Student: The target is bacterial 2-deoxy-D-gluconate 3-dehydrogenase: MRPDDISPLPLRGGAGGDTASKSGIGGLTKLLACEWAAKGINVNAIAPGYIATNNTAALQADETRNRQIMDRIPAARWGDPQDLGGAAVFLASDAAAYVQGHILAVDGGWLAR

The starting nanobody is: EVQLVESGGGLVQPGRSLTLSCAASGFTFSDYFIGWYRQAPGKQRELVAAIFIVILALADSVKGRFTISRDNAKNSIYLQMNSLRPEDTALYYCAIEKLRYEDGELVLSPTYWGQGTQVTVSS

Co-folded model of the target and the binder:
Amino acid sequence: MRPDDISPLPLRGGAGGDTASKSGIGGLTKLLACEWAAKGINVNAIAPGYIATNNTAALQADETRNRQIMDRIPAARWGDPQDLGGAAVFLASDAAAYVQGHILAVDGGWLAR
Amino acid sequence: EVQLVESGGGLVQPGRSLTLSCAASGFTFSDYFIGWYRQAPGKQRELVAAIFIVILALADSVKGRFTISRDNAKNSIYLQMNSLRPEDTALYYCAIEKLRYEDGELVLSPTYWGQGTQVTVSS
């Protein structure tokens, strides 16, 4: 297969009118959860906040941008990749047996503000 | 060229754990649904787990025991299988999935398959 034969499905236009975007991931999660529940498939998503990784290292090193981000995070710290791991384990566990179509924010309170 | 290579299968006793790996080459899989399927003898292939960006899909039959994860730096996905049972005995396949619109429904269709890795759980 050539790379152009593999393409992500563009999310349908919703509020905002965008193609495949992070806000569209929430809509896709809910759609798949509703369509696949009868097939015995559990579908959820994790919405990460600002996570300290190699991909964000430049942003972490930018004193101005980092301060702006940190001022908006109630937990007053960058997330850690292990913070996301626990959420994934929970969503895969029996403790989440009745959780379907949920977008679990792991963001230090970013979206709560 | 797109390739998917599964590894990590083997013979294990009931109650033990295995981790399956699927290494992708020829594309960056972070933008695609990638799933684990399994096929037991005499059965049809069934979806076990799939991942797309941050969306996680997991069959109810393995919930509480299996976890899917992704490592973008290694262009790999993993299936952690805990508390294995004889019923989990199957050939496990990694697949790239294409989401399509068919007859007014969104469907997930595997487009490429790996060669499979055998998992055998026997007492």
């Amino acid at each position: 297969m050539r790379p152009d034969d593999i393409s992500p499905l563009p999310l349908r236009g919703g509020a905002g009118g965008d193609t495949a975007s992070k806000s569209g991931i929430g809509g896709l999660t809910k759609l798949l959860a509703c369509e696949w529940a009868a097939k015995g498939i559990n579908v959820n998503a994790i919405a990460p906040g600002y996570i300290a990784t190699n991909n964000t290292a430049a942003l972490q090193a930018d004193e101005t941008r980092n301060r702006q981000i940190m001022d908006r995070i109630p937990a007053a710290r960058w997330g850690d990749p292990q913070d996301l791991g626990g959420a994934a384990v929970f969503l895969a566990s029996d403790a989440a047996a009745y959780v379907q179509g949920h977008i679990l924010a792991v963001d230090g309170g970013w979206l709560a503000r | 060229e797109v390739q998917l290579v599964e590894s990590g299968g083997g013979l294990v006793q009931p109650g033990r754990s295995l981790t399956l790996s699927c290494a992708a080459s020829g594309f960056t899989f972070s933008d695609y649904f990638i799933g684990w399927y399994r096929q037991a003898p005499g059965k049809q292939r069934e979806l076990v787990a799939a991942i797309f960006i941050v969306i996680l899909a997991l069959a109810d039959s393995v919930k509480g025991r299996f976890t899917i994860s992704r490592d973008n730096a290694k262009n790999s996905i993993y299936l952690q299988m805990n508390s294995l049972r004889p019923e989990d005995t199957a050939l496990y396949y990694c697949a790239i999935e294409k989401l399509r619109y068919e007859d007014g429904e969104l469907v997930l269709s595997p487009t490429y398959w790996g060669q499979g890795t055998q998992v055998t759980v026997s007492s």

Tutor: All structures and binding outcomes here are computed predictions, not measurements.

Student: Numbering each chain sequentially, is the binder mutant p.Val54Met/p.Leu58Met predicted to bind worse?

Tutor: No, about equally, so the starting design remains the reference. Both CDR2 positions keep their backbone hydrogen bonds to a target strand, at Ile46 and Asn42, although Met58 loses leucine's contact with target Ala92.

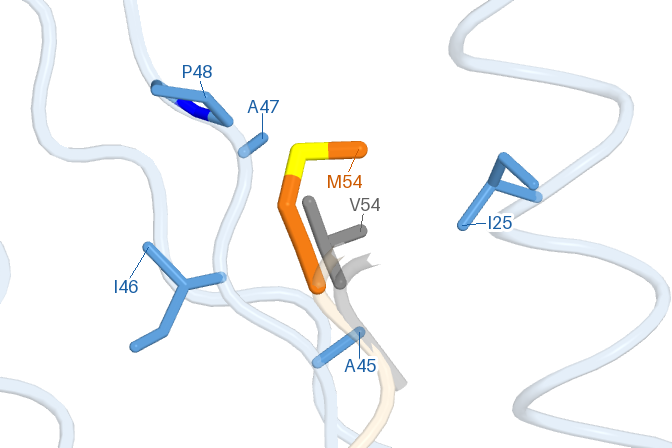
The edit p.Val54Met near target Ile46 and Pro48, with the old side chain gray, the new orange and target residues blue. The close-ups each come from a single predicted structure, whose polar contacts are dashed; the text counts only contacts that most of the models share.

Student: Judge p.Leu56Ile/p.Tyr101Arg: does predicted binding drop?

Tutor: No, it climbs, and this becomes the reference. In CDR3, Tyr101 rests against target Arg12, whereas Arg101 forms a salt bridge with Glu35 on a target helix. Binder position 56 keeps its backbone bond to target Asn44. The charge pairing plausibly helps, but the edits come together.

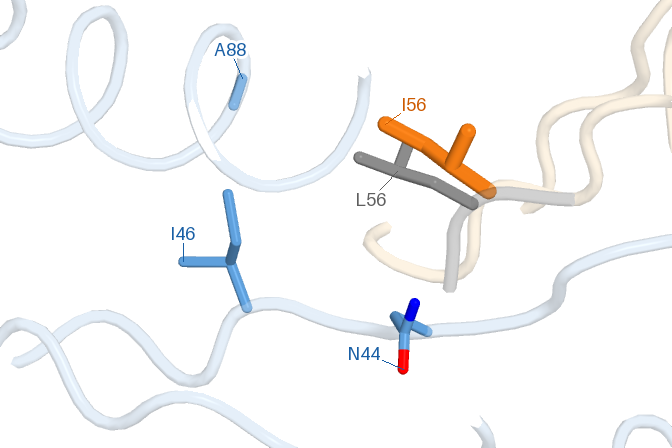
The edit p.Leu56Ile near target Asn44, Ile46 and Ala88.

Student: Predict the consequence of p.Phe52Tyr/p.Leu58Asn for target engagement.

Tutor: Probably no change, so the reference stays. In CDR2, Tyr52 still touches target Leu28 but loses Pro8, while Asn58 preserves leucine's contacts with target Asn42 and Ala92.

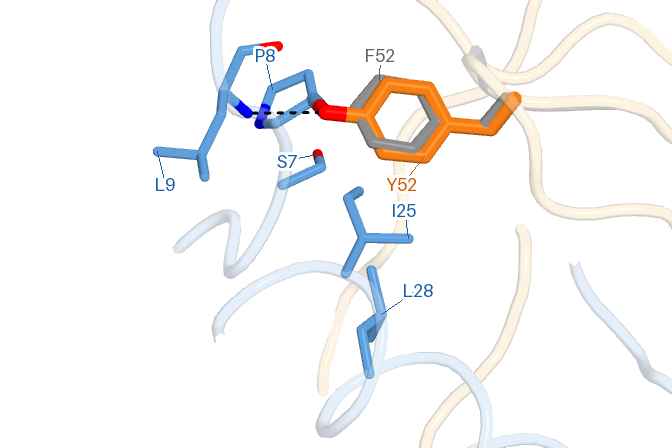
The edit p.Phe52Tyr near target Pro8 and Leu28.

Student: Is p.Asp31Leu/p.Leu108Phe expected to make the binder less effective?

Tutor: Yes, less effective in the model. In CDR1, Asp31 has no steady partner and Leu31 only grazes target Pro8. In CDR3, Phe108 meets target Trp36 as leucine does, but binder Ala57 loses that tryptophan, perhaps through crowding.

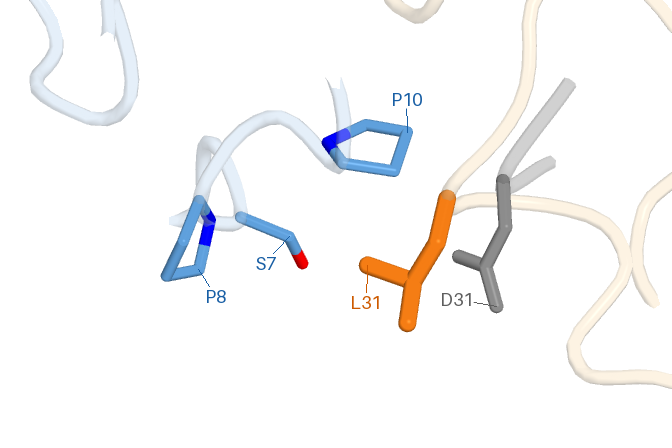
The edit p.Asp31Leu near target Ser7, Pro8 and Pro10.

Student: Which way does p.Ile53Trp/p.Arg101Phe shift predicted affinity?

Tutor: Downward. The binder repositions, and its residue 53 trades target Leu11 for Ser21 and Ile25. Uncharged Phe101 cannot bridge to target Glu35, and binder Glu105 loses its salt bridge to target Lys39. Those missing charge pairs may explain the drop.

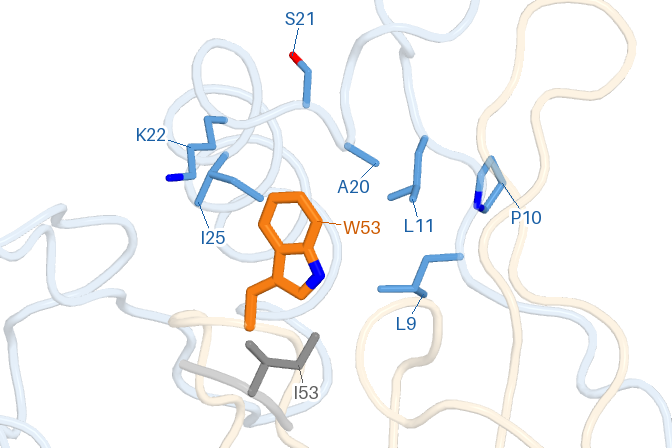
The edit p.Ile53Trp near target Leu11, Ser21 and Ile25.

Student: Is p.Phe52Tyr/p.Ile53Asp predicted to bind worse?

Tutor: No, about equally, and neither edit is kept. Binder Tyr52 adds target Ile25 to its contacts with Pro8 and Leu28, and binder Asp53 still touches target Leu11. Position 53 apparently need not be hydrophobic.

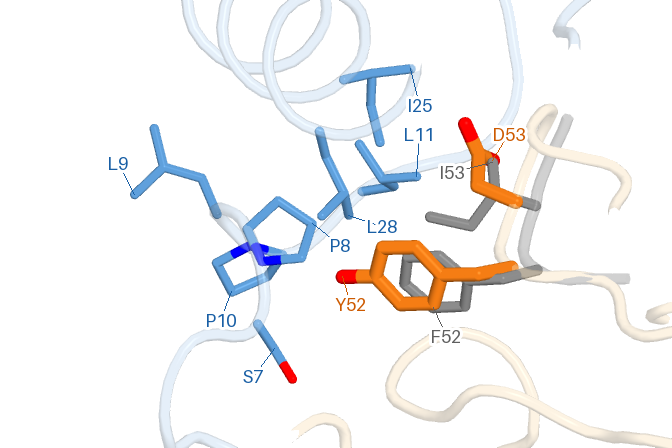
The edits p.Phe52Tyr/p.Ile53Asp near target Pro8, Leu11, Ile25 and Leu28.

Student: Judge p.Leu58Trp/p.Leu108Phe: does modelled binding drop?

Tutor: Yes, sharply. Both positions keep their partners, but binder Phe33, Ala57 and Lys63 lose target Leu32, Trp36 and Ala97, respectively. Two bulkier side chains may prevent the surrounding surfaces from fitting closely.

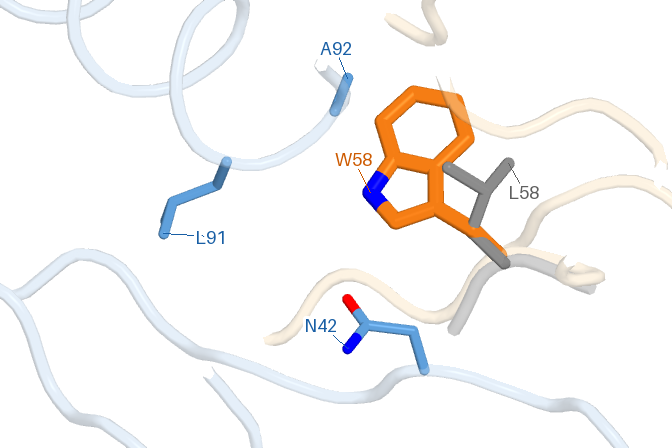
The edit p.Leu58Trp near target Asn42, Leu91 and Ala92.

Student: Predict what p.Phe33Trp/p.Leu106Ser does to engagement.

Tutor: Probably stronger engagement, and this mutant becomes the reference. In CDR1, Trp33 keeps the contact with target Leu32. In CDR3, Ser106 gives up packing against target Leu31 and Leu32, retains backbone bonds to Glu35 and Trp36, and adds a hydrogen bond to Glu35. Either the broader ring or the hydroxyl could be responsible.

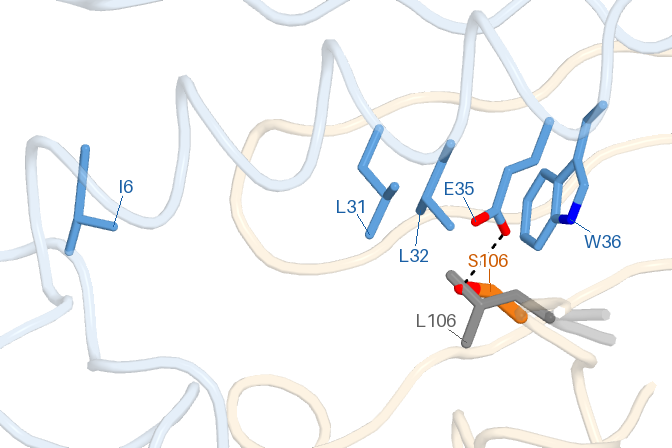
The edit p.Leu106Ser near target Leu31, Leu32, Glu35 and Trp36.

Student: Does p.Leu99Ile/p.Gly104Arg make the binder less effective?

Tutor: No, it is predicted to be equally effective, so the reference stands. In a shifted pose, binder Arg104 reaches target Leu31 and Leu32 and bridges to Glu35, which glycine only brushes. However, binder Arg101 loses its own bridge and Ile99 lacks leucine's contact with target Trp36, so gains and losses may cancel.

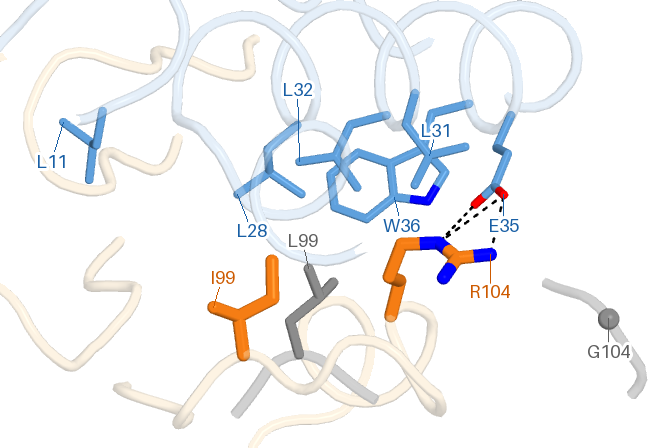
The edits p.Leu99Ile/p.Gly104Arg near target Leu32, Glu35 and Trp36.

Student: In which direction does p.Val54Thr/p.Ile56Leu move affinity?

Tutor: Upward, by prediction, and both edits enter the reference. Binder Thr54 keeps the backbone pairing with target Ile46, adds a hydrogen bond to that residue's backbone and touches Pro48. Threonine is valine-sized but has a hydroxyl, which seems to suit a strand edge. The restored Leu56 reaches target Ala88 and may also contribute.

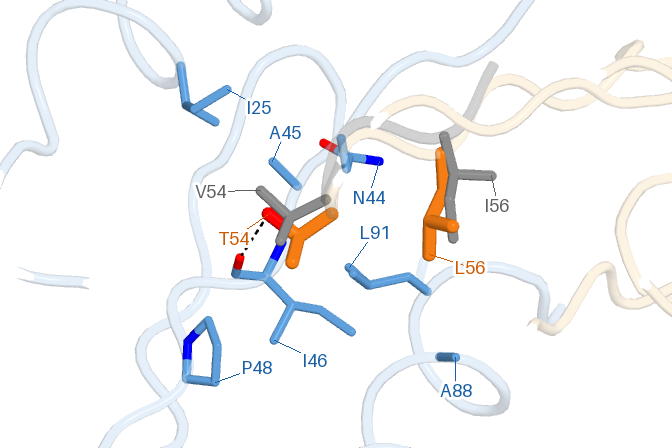
The edits p.Val54Thr/p.Ile56Leu near target Ile46, Pro48 and Ala88.

Student: Is p.Thr54Ile/p.Leu58Tyr expected to bind worse?

Tutor: Yes, worse. Binder Ile54 gains nonpolar contacts with target Ala20, Ile25 and Ala45 but lacks the extra hydrogen bond, possibly a poor trade. Binder Tyr58 keeps leucine's partners, while the pose moves and Leu56 leaves target Ala88.

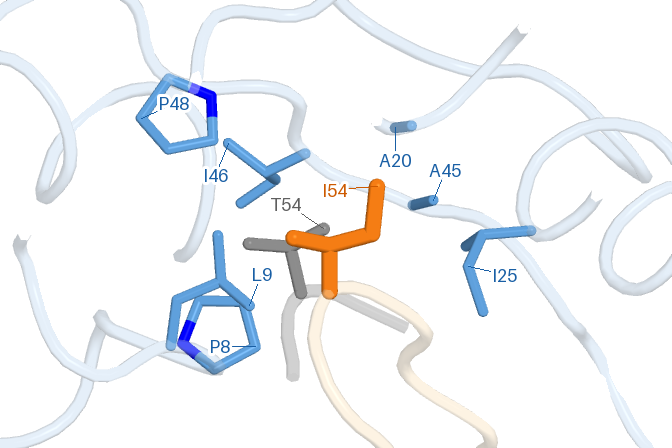
The edit p.Thr54Ile near target Ala20, Ile25, Ala45 and Ile46.

Student: Judge p.Ser106Gln/p.Leu108Arg: does computed binding drop?

Tutor: Yes, it drops. The binder shifts, and its Gln106 loses the bonds to target Glu35 and Trp36, merely skimming Gly14 through Gly16. Binder position 108 exchanges contact with target Trp36 for a place near Arg12, where like charges presumably repel.

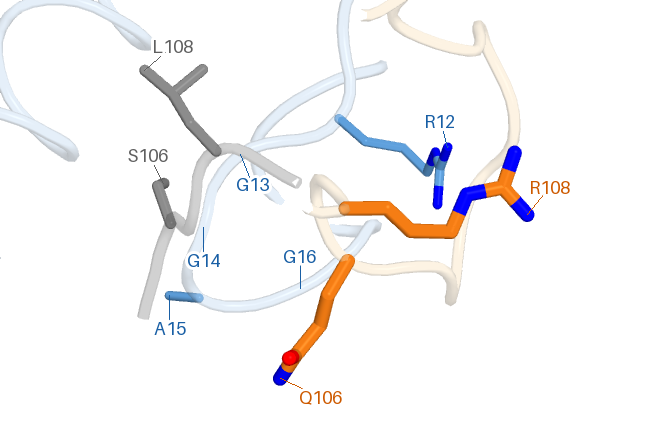
The edits p.Ser106Gln/p.Leu108Arg near target Arg12 through Gly16, with the old binder overlaid on the new pose.

Student: Predict the effect of p.Thr54Asp/p.Leu58Ile on engagement.

Tutor: Probably far weaker engagement. The mutant cannot be placed reliably, so there are no contacts to interpret. A carboxylate beside the backbone of target Ile46 could be costly to bury, though binder Ile58 may share the blame.

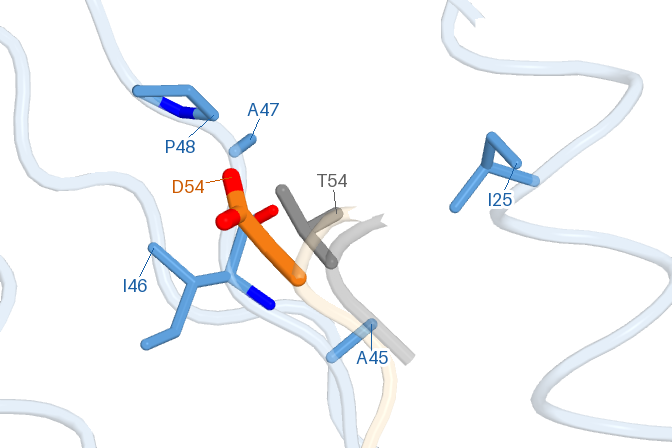
The edit p.Thr54Asp, overlaid on the reference pose, near target Ile46 and Pro48.

Student: Does p.Phe52Val/p.Ser106Arg render the binder less effective?

Tutor: Yes, the prediction is less effective binding. The smaller binder Val52 no longer reaches target Leu28. Binder Arg106 bridges to target Glu35, but Arg101 stops doing so, apparently leaving little to offset the lost aromatic contact.

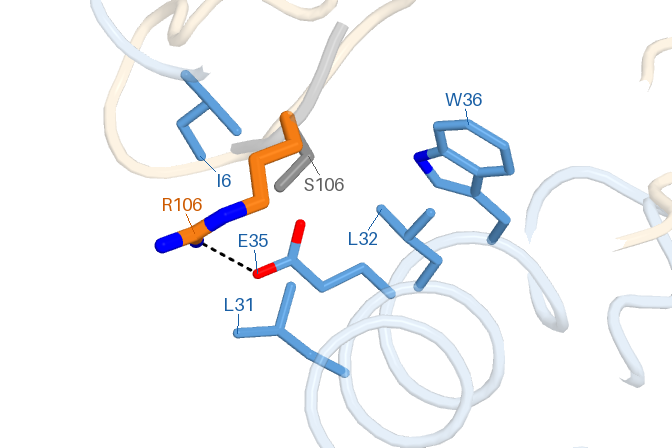
The edit p.Ser106Arg near target Leu31, Leu32 and Glu35.

Student: Predict how p.Ile55His/p.Arg100Gly shifts affinity.

Tutor: Downward, likely by a lot, and no dependable complex emerges. In the reference, binder Ile55 nestles against target Ile25 and Leu28, a nonpolar patch that may suit histidine poorly. Binder Arg100 has no steady target partner, but glycine could loosen CDR3.

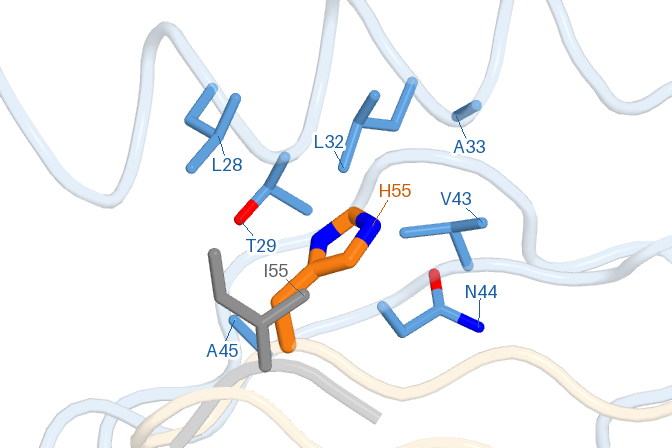
The edit p.Ile55His, overlaid on the reference pose, near target Leu28, Thr29 and Leu32.

Student: Is p.Glu102Arg/p.Ser106Leu predicted to bind worse?

Tutor: No, about equally, leaving the reference unchanged. Binder position 102 makes no lasting contact either way. Binder Leu106 swaps serine's extra hydrogen bond for packing against target Leu31, Leu32 and Glu35. This hints that Trp33 matters more than Ser106 in their joint gain, without isolating it.

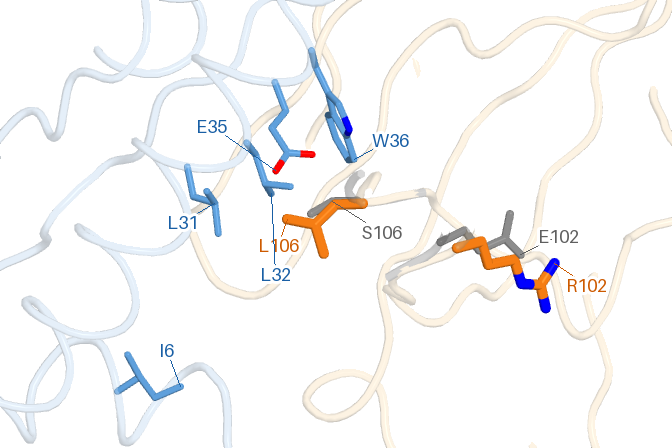
The edits p.Glu102Arg/p.Ser106Leu with target Leu31, Leu32 and Glu35.

Student: Judge p.Thr54Val/p.Leu58Tyr: does predicted binding fall?

Tutor: Yes, it falls. Backbone pairing survives, but binder Val54 loses the extra bond to target Ile46 and the contact with Pro48. That again suggests the hydroxyl matters, although both mutants that replace it with hydrocarbon also carry Tyr58.

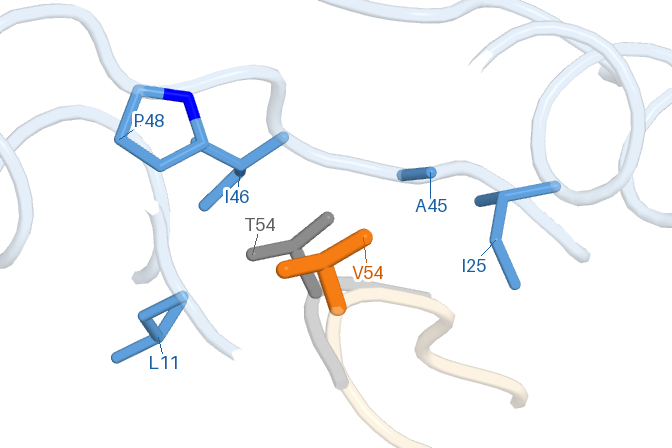
The edit p.Thr54Val near target Ile46 and Pro48.

Student: Predict the consequence of p.Leu99Val/p.Gly104Asp.

Tutor: Probably weaker engagement. Binder Leu99 lies against target Leu28, Leu32 and Trp36, whereas neither new residue holds a contact in the altered pose. Valine may be too short, and aspartate may be repelled by target Glu35.

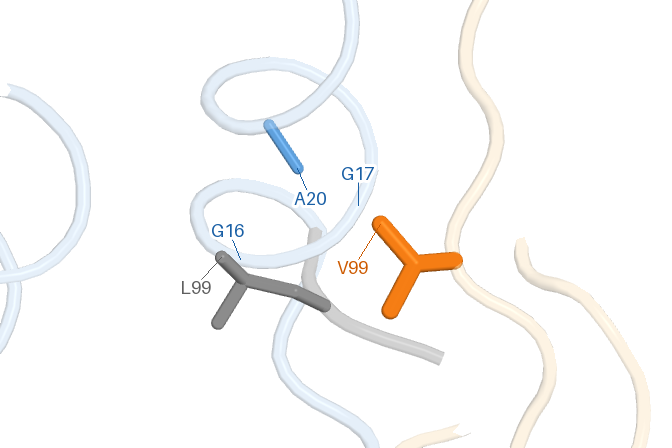
The edit p.Leu99Val with target Gly16, Gly17 and Ala20, the old binder overlaid on the new pose.

Student: Is p.Arg100Tyr/p.Arg101Gly expected to leave the binder less effective?

Tutor: Yes, far less effective, with no trustworthy placement on the target. Removing binder Arg101 sacrifices the salt bridge to target Glu35, but a change in CDR3 shape could also contribute.

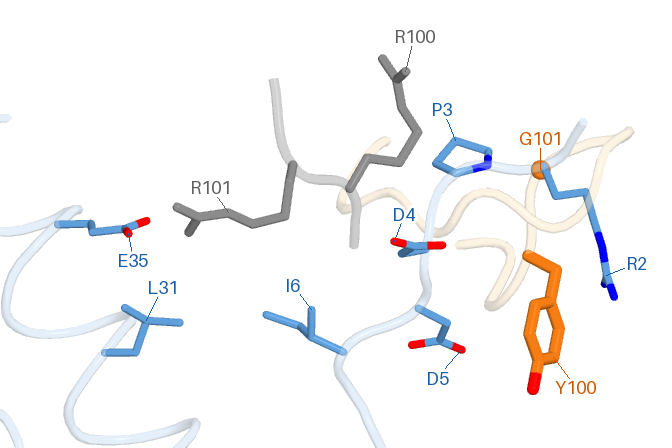
The edits p.Arg100Tyr/p.Arg101Gly, overlaid on the reference pose, with target Asp4, Asp5 and Glu35.

Student: Which design ranks best overall?

Tutor: The one carrying p.Phe33Trp/p.Val54Thr/p.Tyr101Arg/p.Leu106Ser, with position 56 back at leucine. Its interface is confidently modelled, and it is predicted to bind far better than the start: EVQLVESGGGLVQPGRSLTLSCAASGFTFSDYWIGWYRQAPGKQRELVAAIFITILALADSVKGRFTISRDNAKNSIYLQMNSLRPEDTALYYCAIEKLRREDGESVLSPTYWGQGTQVTVSS

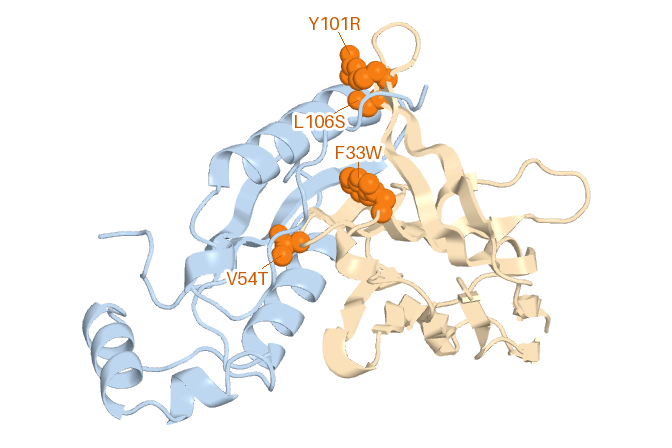
The final complex, target pale blue and binder pale orange, with side chains that differ from the start as orange spheres.

Student: What does this target want from a binder?

Tutor: The predictions favor a CDR2 whose positions 54, 56 and 58 pair backbone to backbone with target Ile46, Asn44 and Asn42, with threonine at 54 adding a hydrogen bond. They also favor covering the target's helical Ile25, Leu28, Leu32 and Trp36 with aromatics at binder positions 33 and 52 and aliphatic side chains at 55, 99 and 108. Target Glu35 appears to want one arginine, here at binder position 101, since a second only displaces it. Serine or leucine serves at 106.

Because the edits come in pairs, individual blame is uncertain. Still, the predictions argue against aromatics at binder positions 58 and 108, charge at 54 or 108, histidine at 55, shrinking 52 or 99, and leaving target Glu35 without a positive partner.